Student: The target is the UPF0735 ACT domain-containing protein CSX02_13345 from Eubacteriales, possibly just one domain of it: MKTNVSDRTTKENLYVLREHAVPEVLIKVAEANRLLESGKAESVQEATEAVGISRSSYYKYKDDISLFHENSRGRTANMVMQLDDERGMLSSVLRTISDSNVNILTIQQSVPVHGIASLILSLDVTQDSVSPDELASRIEQLDGVHYVKVLAKE

The starting binder is a nanobody of 125 residues: EVQLVESGGGLVQPGGSLTLSCAASGFPVSSRAMAWYRQAPGKKRELVAGIFISGMTFYMDSVKGRFTISRDNAKNSVYLQMNSLRAEDTAVYYCATIEGLQLTVDEKHFGRLLWGQGTLVTVSS

The predicted pose of the binder on its target:
């Protein structure tokens, strides 16, 4: 069994920062992206002029930064959890999520340590779903779940 | 070149069994999360079962208790043992993988997956 598989070929860390800790140029790149995605700006030139950055700065960072939105419809939530590495445990978690009218986008599992599996789930919270915090509470009530944390709401 | 080739599909009676195989080339099956998906005629492709690098498995409710996913590192293959087959299991079955430790469930993220060609399972009397 391999213990260190994916980190050897390509490794890129992602960080989440409070807005005041982010260089202003990166905030403006994220704003320009939002203008383009919403259609409020029809070109990169229009978007970059609107937020006050150069096109070269935009292209340099355009794929590297985005804003978390908690108040937008169709919210995305990320959860980290730790469960026993037992048959059926993950299936029970997935069922609880489905019963809560939350769509699962991705499932990621870290290599278990001492029989405990760590999972990161990306979830799509619909208008008919329970809140991420309520969902986390429901998952924590399952036998074999040790820890559930909502990381970010978009 | 990374490839997945499914085999083992066919015609089977309700209540019968089949074993599907997925032979991988270009990467070790132990280095990525692997999964089976299926697509019934006129329906969306849906996740059926998955196996992570750790060996942890999971199953969607529609197949839990009837299907078993497994991995053979020596043959670089993943299998889906299907028992107690029903008419609603009729579908094209696909083996799939994605880089790293992640599997996708939502259709919007299926473009990130590497797919095999599919193998048809027909459950009919």
């Amino acid at each position: 069994m391999k213990t260190n598989v994916s980190d050897r070929t390509t490794k890129e860390n992602l960080y989440v920062l409070r807005e005041h800790a982010v260089p202003e140029v990166l905030i403006k790149v994220a704003e320009a992206n939002r203008l383009l995605e919403s259609g409020k700006a029809e070109s990169v030139q229009e978007a970059t002029e609107a937020v006050g950055i150069s096109r070269s700065s935009y292209y340099k960072y355009k794929d590297d930064i985005s804003l978390f939105h908690e108040n937008s419809r169709g919210r995305t939530a990320n959860m980290v959890m730790q469960l026993d590495d037992e048959r059926g445990m993950l299936s029970s978690v997935l069922r609880t999520i489905s019963d809560s009218n939350v769509n699962i986008l991705t499932i990621q599992q870290s290599v278990p340590v001492h029989g405990i599996a760590s999972l990161i789930l990306s979830l799509d919270v619909t208008q008919d779903s329970v809140s991420p915090d309520e969902l986390a509470s429901r998952i924590e009530q399952l036998d074999g779940v040790h820890y559930v944390k909502v990381l970010a709401k978009e | 070149e990374v490839q997945l080739v499914e085999s083992g599909g066919g015609l089977v009676q309700p209540g019968g069994s089949l074993t599907l195989s997925c032979a991988a080339s270009g990467f070790p099956v132990s280095s990525r999360a692997m999964a089976w998906y299926r697509q019934a005629p006129g329906k969306k492709r849906e996740l059926v079962a998955g196996i992570f690098i750790s060996g942890m498995t999971f199953y969607m409710d529609s197949v839990k208790g009837r299907f078993t996913i497994s991995r053979d590192n020596a043959k670089n293959s993943v299998y889906l043992q299907m028992n107690s087959l029903r008419a609603e299991d009729t579908a094209v079955y696909y083996c799939a993988t994605i880089e790293g430790l992640q599997l996708t469930v939502d259709e919007k993220h299926f473009g990130r997956l590497l797919w095999g060609q599919g193998t048809l399972v027909t459950v009919s009397s």

How does it sit on the target?

Tutor: The predictions cannot place it with confidence. Every structure and every shift in binding we discuss is computed, not measured. Residues are numbered sequentially along each chain, without an antibody scheme, and each mutant is compared with the current lead.

Student: Suppose Thr104→Ile is introduced in the binder's CDR3 loop. What happens to binding?

Tutor: Predicted binding increases, and this mutant becomes the current lead. The binder now has a defined placement, with its Ile104 grazing Leu105 and Thr106 on a target strand. Isoleucine keeps threonine's branch at the beta carbon, which suits an extended backbone, and is more hydrophobic. That may help beside a strand, though such light contact hardly explains the gain.

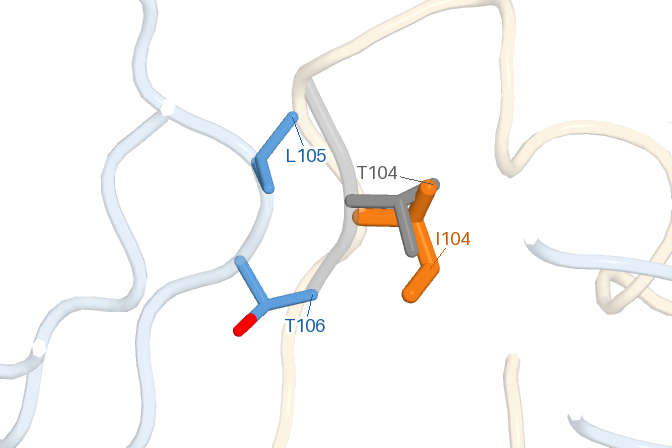
Thr104→Ile near target Leu105 and Thr106, with the old binder laid onto the new pose, the old side chain gray, the new one orange and target residues blue. Only one of the repeated predictions is pictured each time, with dashes for its possible hydrogen bonds; the text counts only contacts that most of the models share.

Student: How does Asp106→Met, also in CDR3, change affinity?

Tutor: It is predicted to lower it sharply. Asp106 rests against target Leu105, and their backbones share a hydrogen bond. With methionine, the binder has no reliable placement. Methionine has the same backbone groups, so perhaps the short, charged aspartate helps the loop adopt the shape that bond requires.

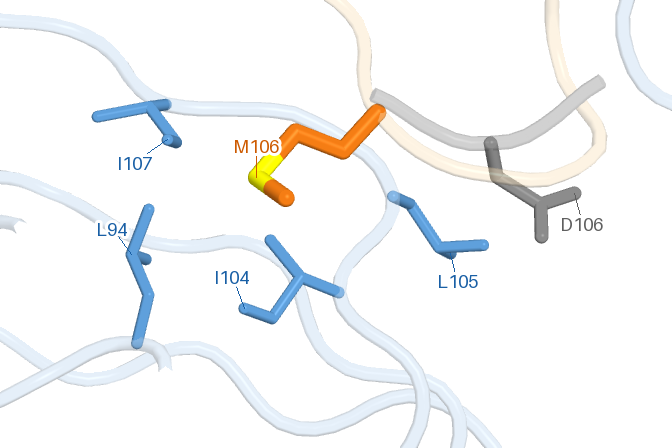
Asp106→Met laid onto the earlier design's pose, with target Leu94, Ile104, Leu105 and Ile107.

Student: Does Leu113→Tyr in CDR3 hurt binding?

Tutor: Yes, it hurts predicted binding. Leu113 makes no consistent contact with the target, yet the tyrosine mutant cannot be placed confidently. The contacts don't explain this; the larger ring might disturb the loop's own packing.

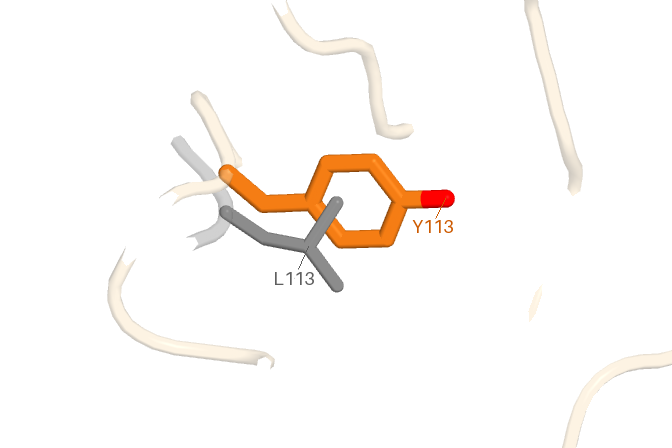
Leu113→Tyr, with no target residue close enough to be drawn.

Student: Might the Ile104→Val mutant be expected to bind more poorly?

Tutor: No, predicted binding is similar, and the current lead keeps isoleucine. Valine still brushes target Leu105, though no longer Thr106. Both side chains are hydrophobic and beta-branched, so that character may matter more than isoleucine's extra carbon.

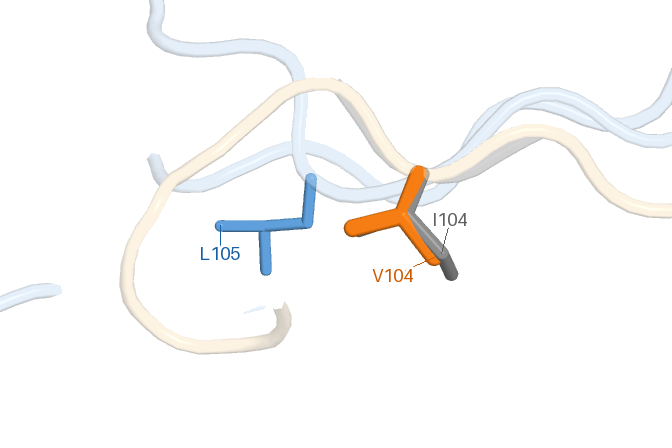
Ile104→Val beside target Leu105, with the old binder laid onto the new pose.

Student: What happens to affinity when Phe58→Tyr is introduced in CDR2?

Tutor: Computed affinity holds steady, so phenylalanine stays. Phe58 lies against Leu90 and Leu94 on a target helix, while tyrosine retains only the Leu94 contact. Either aromatic ring seems adequate for this hydrophobic surface, and the hydroxyl brings no evident benefit.

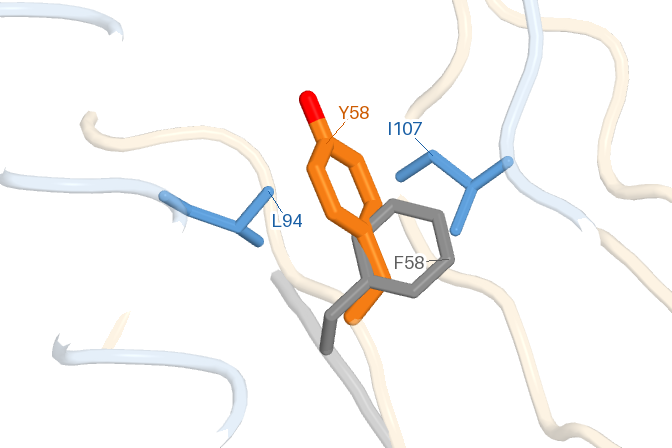
Phe58→Tyr near target Leu94 and Ile107, with the old binder laid onto the new pose.

Student: Suppose CDR3 takes Arg112→Ser. What happens to binding?

Tutor: Modelled binding decreases. Arg112 only skims target Thr106, but with serine the binder's position becomes uncertain. So faint a contact is a thin explanation. Arginine's length or charge may support the loop in a way that little serine cannot.

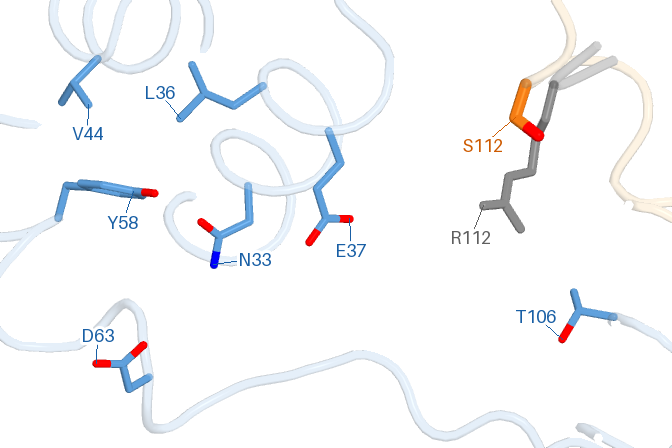
Arg112→Ser with target Asn33, Leu36, Glu37, Val44, Tyr58, Asp63 and Thr106.

Student: How does Gly100→Asn in CDR3 affect affinity?

Tutor: It probably lowers it, according to the predictions. Gly100 has no lasting target contact, and the asparagine mutant lacks a dependable pose. Glycine allows backbone angles and tight spaces that larger residues find harder, which could matter here, but the contacts give no answer.

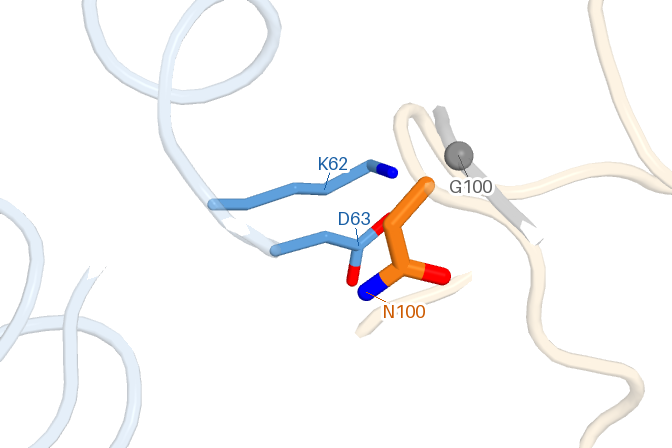
Gly100→Asn laid onto the earlier design's pose, with target Lys62 and Asp63.

Student: Does His109→Leu in CDR3 hurt binding?

Tutor: No, it is predicted to help, and it joins Ile104 in the current lead. Both histidine and leucine lean on target Leu105, but leucine plausibly offers a better hydrophobic match. Contacts also appear elsewhere in the loop: binder Gln102 meets target Thr106, and binder Leu103 meets target Ile107. That suggests CDR3 settles more closely along the strand.

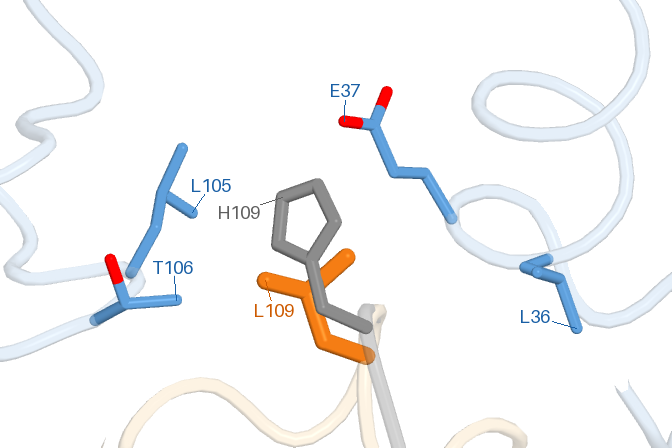
His109→Leu with target Leu36, Glu37, Leu105 and Thr106.

Student: Might Phe52→Tyr in CDR2 make for poorer binding?

Tutor: Yes, much poorer binding is expected. Phe52 nestles among target Leu90, Ile107 and Gln109, whereas the tyrosine mutant cannot be positioned reliably. The only addition is a hydroxyl, which may lack room or a hydrogen-bond partner there. The same substitution is tolerated at binder position 58, so the surroundings of a ring matter.

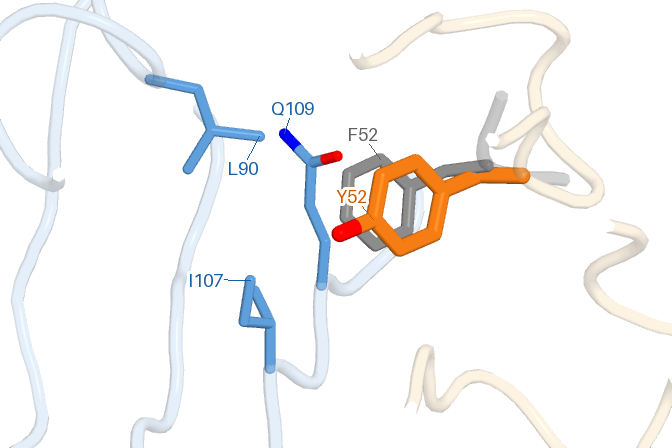
Phe52→Tyr with target Leu90, Ile107 and Gln109.

Student: What happens to affinity with Leu109→Ile?

Tutor: Predicted affinity falls steeply, so leucine stays. Leu109 sits against target Leu105, and with isoleucine there is no trustworthy pose. The two are isomers, so hydrophobicity alone is not enough. Leucine and histidine both branch farther from the backbone, and isoleucine's earlier branch may crowd this part of the loop.

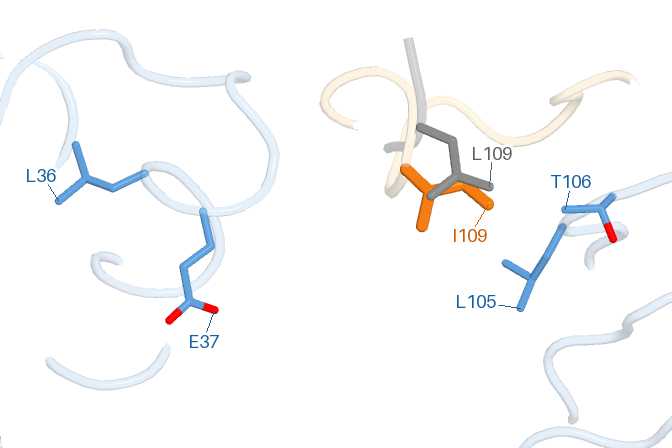
Leu109→Ile with target Leu36, Glu37, Leu105 and Thr106.

Student: Say Leu103→Ile goes into CDR3. What happens to binding?

Tutor: Predicted binding increases greatly, and this mutant becomes the current lead. Binder residue 103 keeps its hydrogen bond to the backbone of target Ile107 but gives up its packing against that residue. The gains lie elsewhere: binder Phe52 now also reaches target Gln108 and Leu119, and binder Val105 meets target Leu105. Beta branching may favor the extended backbone needed for strand pairing here, seating both loops better.

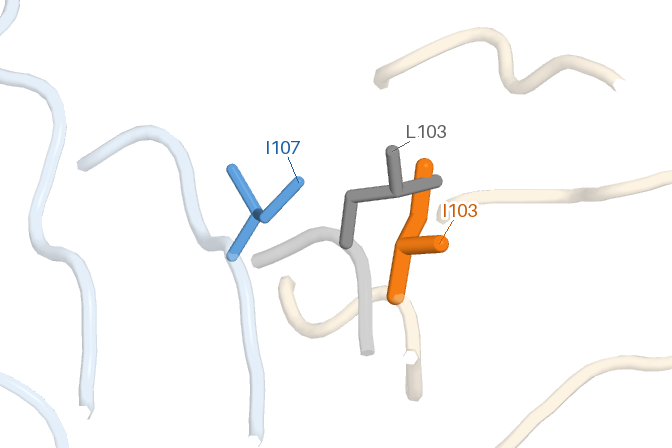
Leu103→Ile beside target Ile107.

Student: How does Asp106→Met change affinity in this new background?

Tutor: It is again expected to lower it sharply. Aspartate still has its packing and backbone hydrogen bond with target Leu105, and methionine again leaves the binder's placement unresolved. The changes at binder positions 103 and 109 apparently cannot make up for whatever aspartate provides.

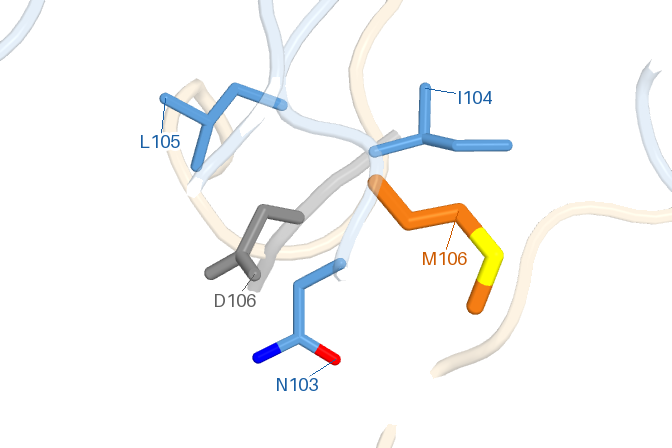
Asp106→Met laid onto the earlier design's pose, with target Asn103, Ile104 and Leu105.

Student: Does Phe52→Val hurt binding?

Tutor: Yes, it hurts modelled binding badly. Phe52 touches target Leu90, Ile107, Gln108, Gln109 and Leu119, while valine reaches only Gln109. Binder Lys64 also loses contact with target Ser91, as does binder Val105 with target Thr106. Valine seems too small to fill the space between the helix and the strands.

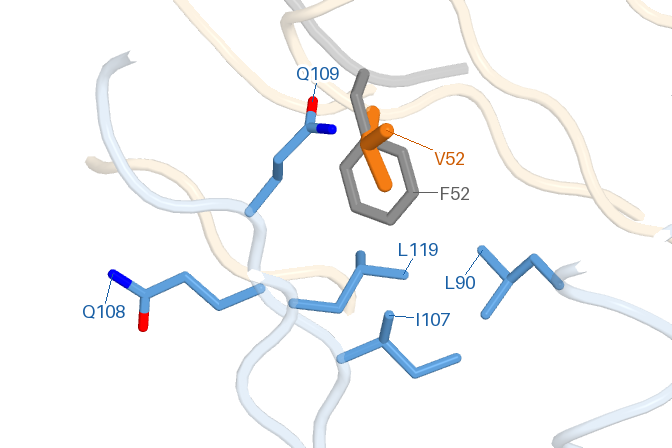
Phe52→Val with target Leu90, Ile107, Gln108, Gln109 and Leu119.

Student: Might the Phe52→Ile mutant bind more poorly than the current lead?

Tutor: Yes, far poorer binding is expected. Of the ring's partners, isoleucine keeps only target Gln109, and the binder shifts on the target. Taken with valine and tyrosine, this suggests that the site needs a flat ring with phenylalanine's reach and a nonpolar tip.

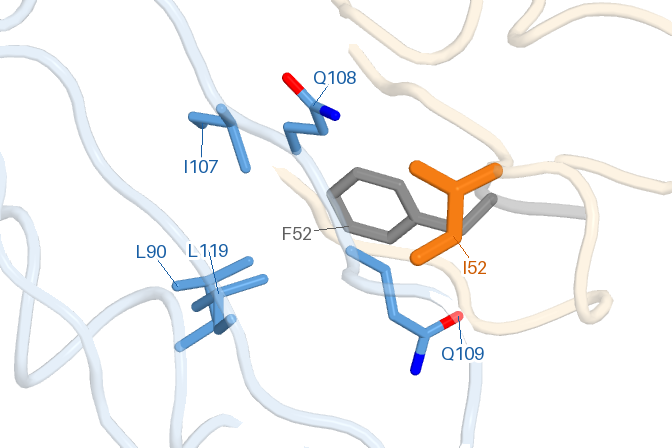
Phe52→Ile with target Leu90, Ile107, Gln108, Gln109 and Leu119.

Student: What happens to affinity when Glu99→Pro is introduced in CDR3?

Tutor: Predicted affinity holds steady, and the current lead keeps glutamate. Glu99 rests against Tyr59 on a target helix, while proline has no persistent target contact. That interaction seems dispensable, and the loop appears to tolerate a more rigid backbone here.

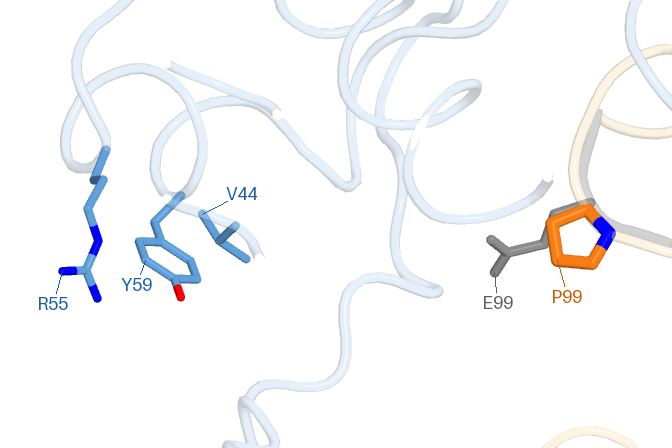
Glu99→Pro with target Val44, Arg55 and Tyr59.

Student: Suppose the binder's own CDR2 takes Tyr59→Phe. What happens to binding?

Tutor: Computed binding stays put, so tyrosine is retained. Either residue hydrogen-bonds through its backbone to target Ser91. That bond does not use the tyrosine hydroxyl, which is probably why removing it matters so little.

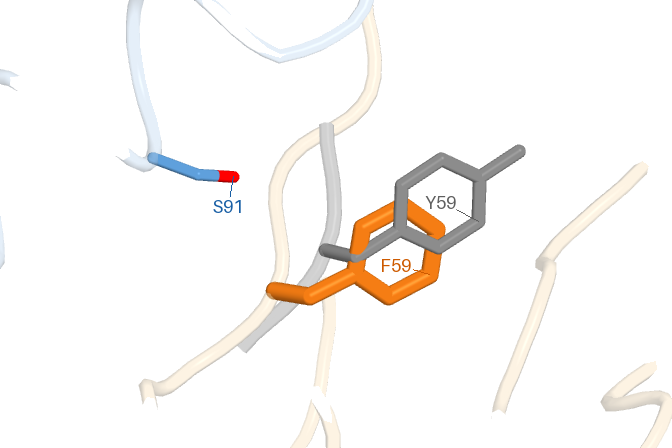
Binder Tyr59→Phe beside target Ser91.

Student: How does Lys108→Arg in CDR3 change affinity?

Tutor: It is predicted to leave it about the same, and lysine stays. Both positive side chains form a salt bridge with target Asp124. Arginine also comes close to the positively charged target Arg73, and that repulsion might offset any benefit from its broader charged group.

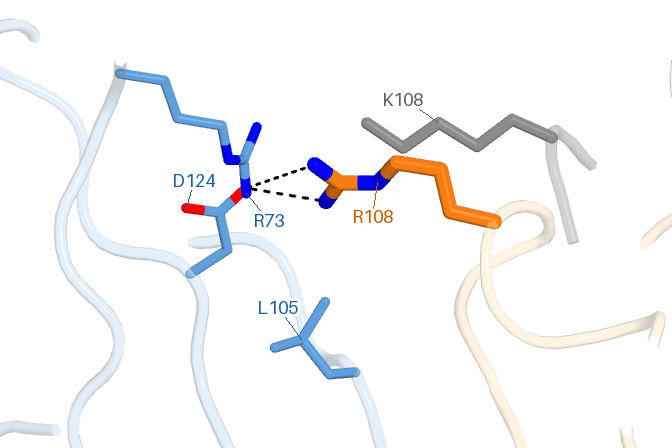
Lys108→Arg with target Arg73, Leu105 and Asp124.

Student: Which design comes out best overall?

Tutor: The one carrying Leu103→Ile + Thr104→Ile + His109→Leu: EVQLVESGGGLVQPGGSLTLSCAASGFPVSSRAMAWYRQAPGKKRELVAGIFISGMTFYMDSVKGRFTISRDNAKNSVYLQMNSLRAEDTAVYYCATIEGLQIIVDEKLFGRLLWGQGTLVTVSS

It is predicted to bind far better than the starting design, and its interface is modelled with confidence.

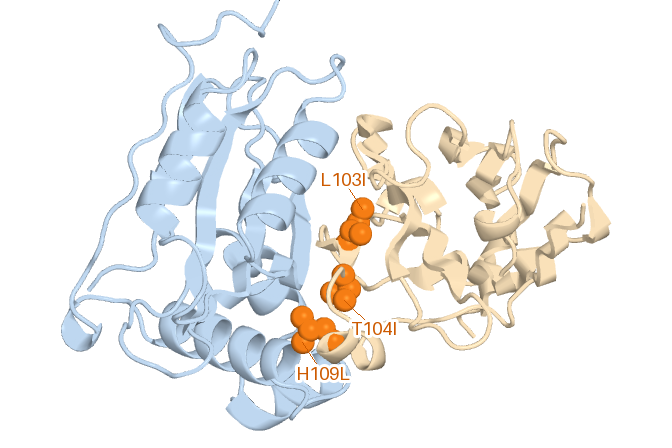
The whole final complex, with the target pale blue, the binder pale orange and the side chains that differ from the start as orange spheres.

Student: So what does this target want from a binder?

Tutor: The predictions favor a CDR3 that pairs with the target's strand, backbone to backbone: binder Ile103 with target Ile107, and binder Val105 and Asp106 with target Leu105. In that loop they prefer isoleucine at 103, isoleucine or valine at 104, aspartate at 106 and leucine at 109. Lysine or arginine at 108 supplies a positive charge facing target Asp124.

In CDR2 they favor phenylalanine at 52, bridging the target's helix and strands, and accept either phenylalanine or tyrosine at 58, against target Leu94. Polar contacts add to this, including binder Ser54 with target Gln109, binder Gln102 with target Gln108, and a salt bridge from framework Asp61 to target Arg95, though no mutant tests them.

The predictions weigh most heavily against tyrosine, valine or isoleucine at binder position 52, methionine at 106 and isoleucine at 109. They also favor keeping binder Gly100, Arg112 and Leu113, so a residue with little target contact is not necessarily free to change.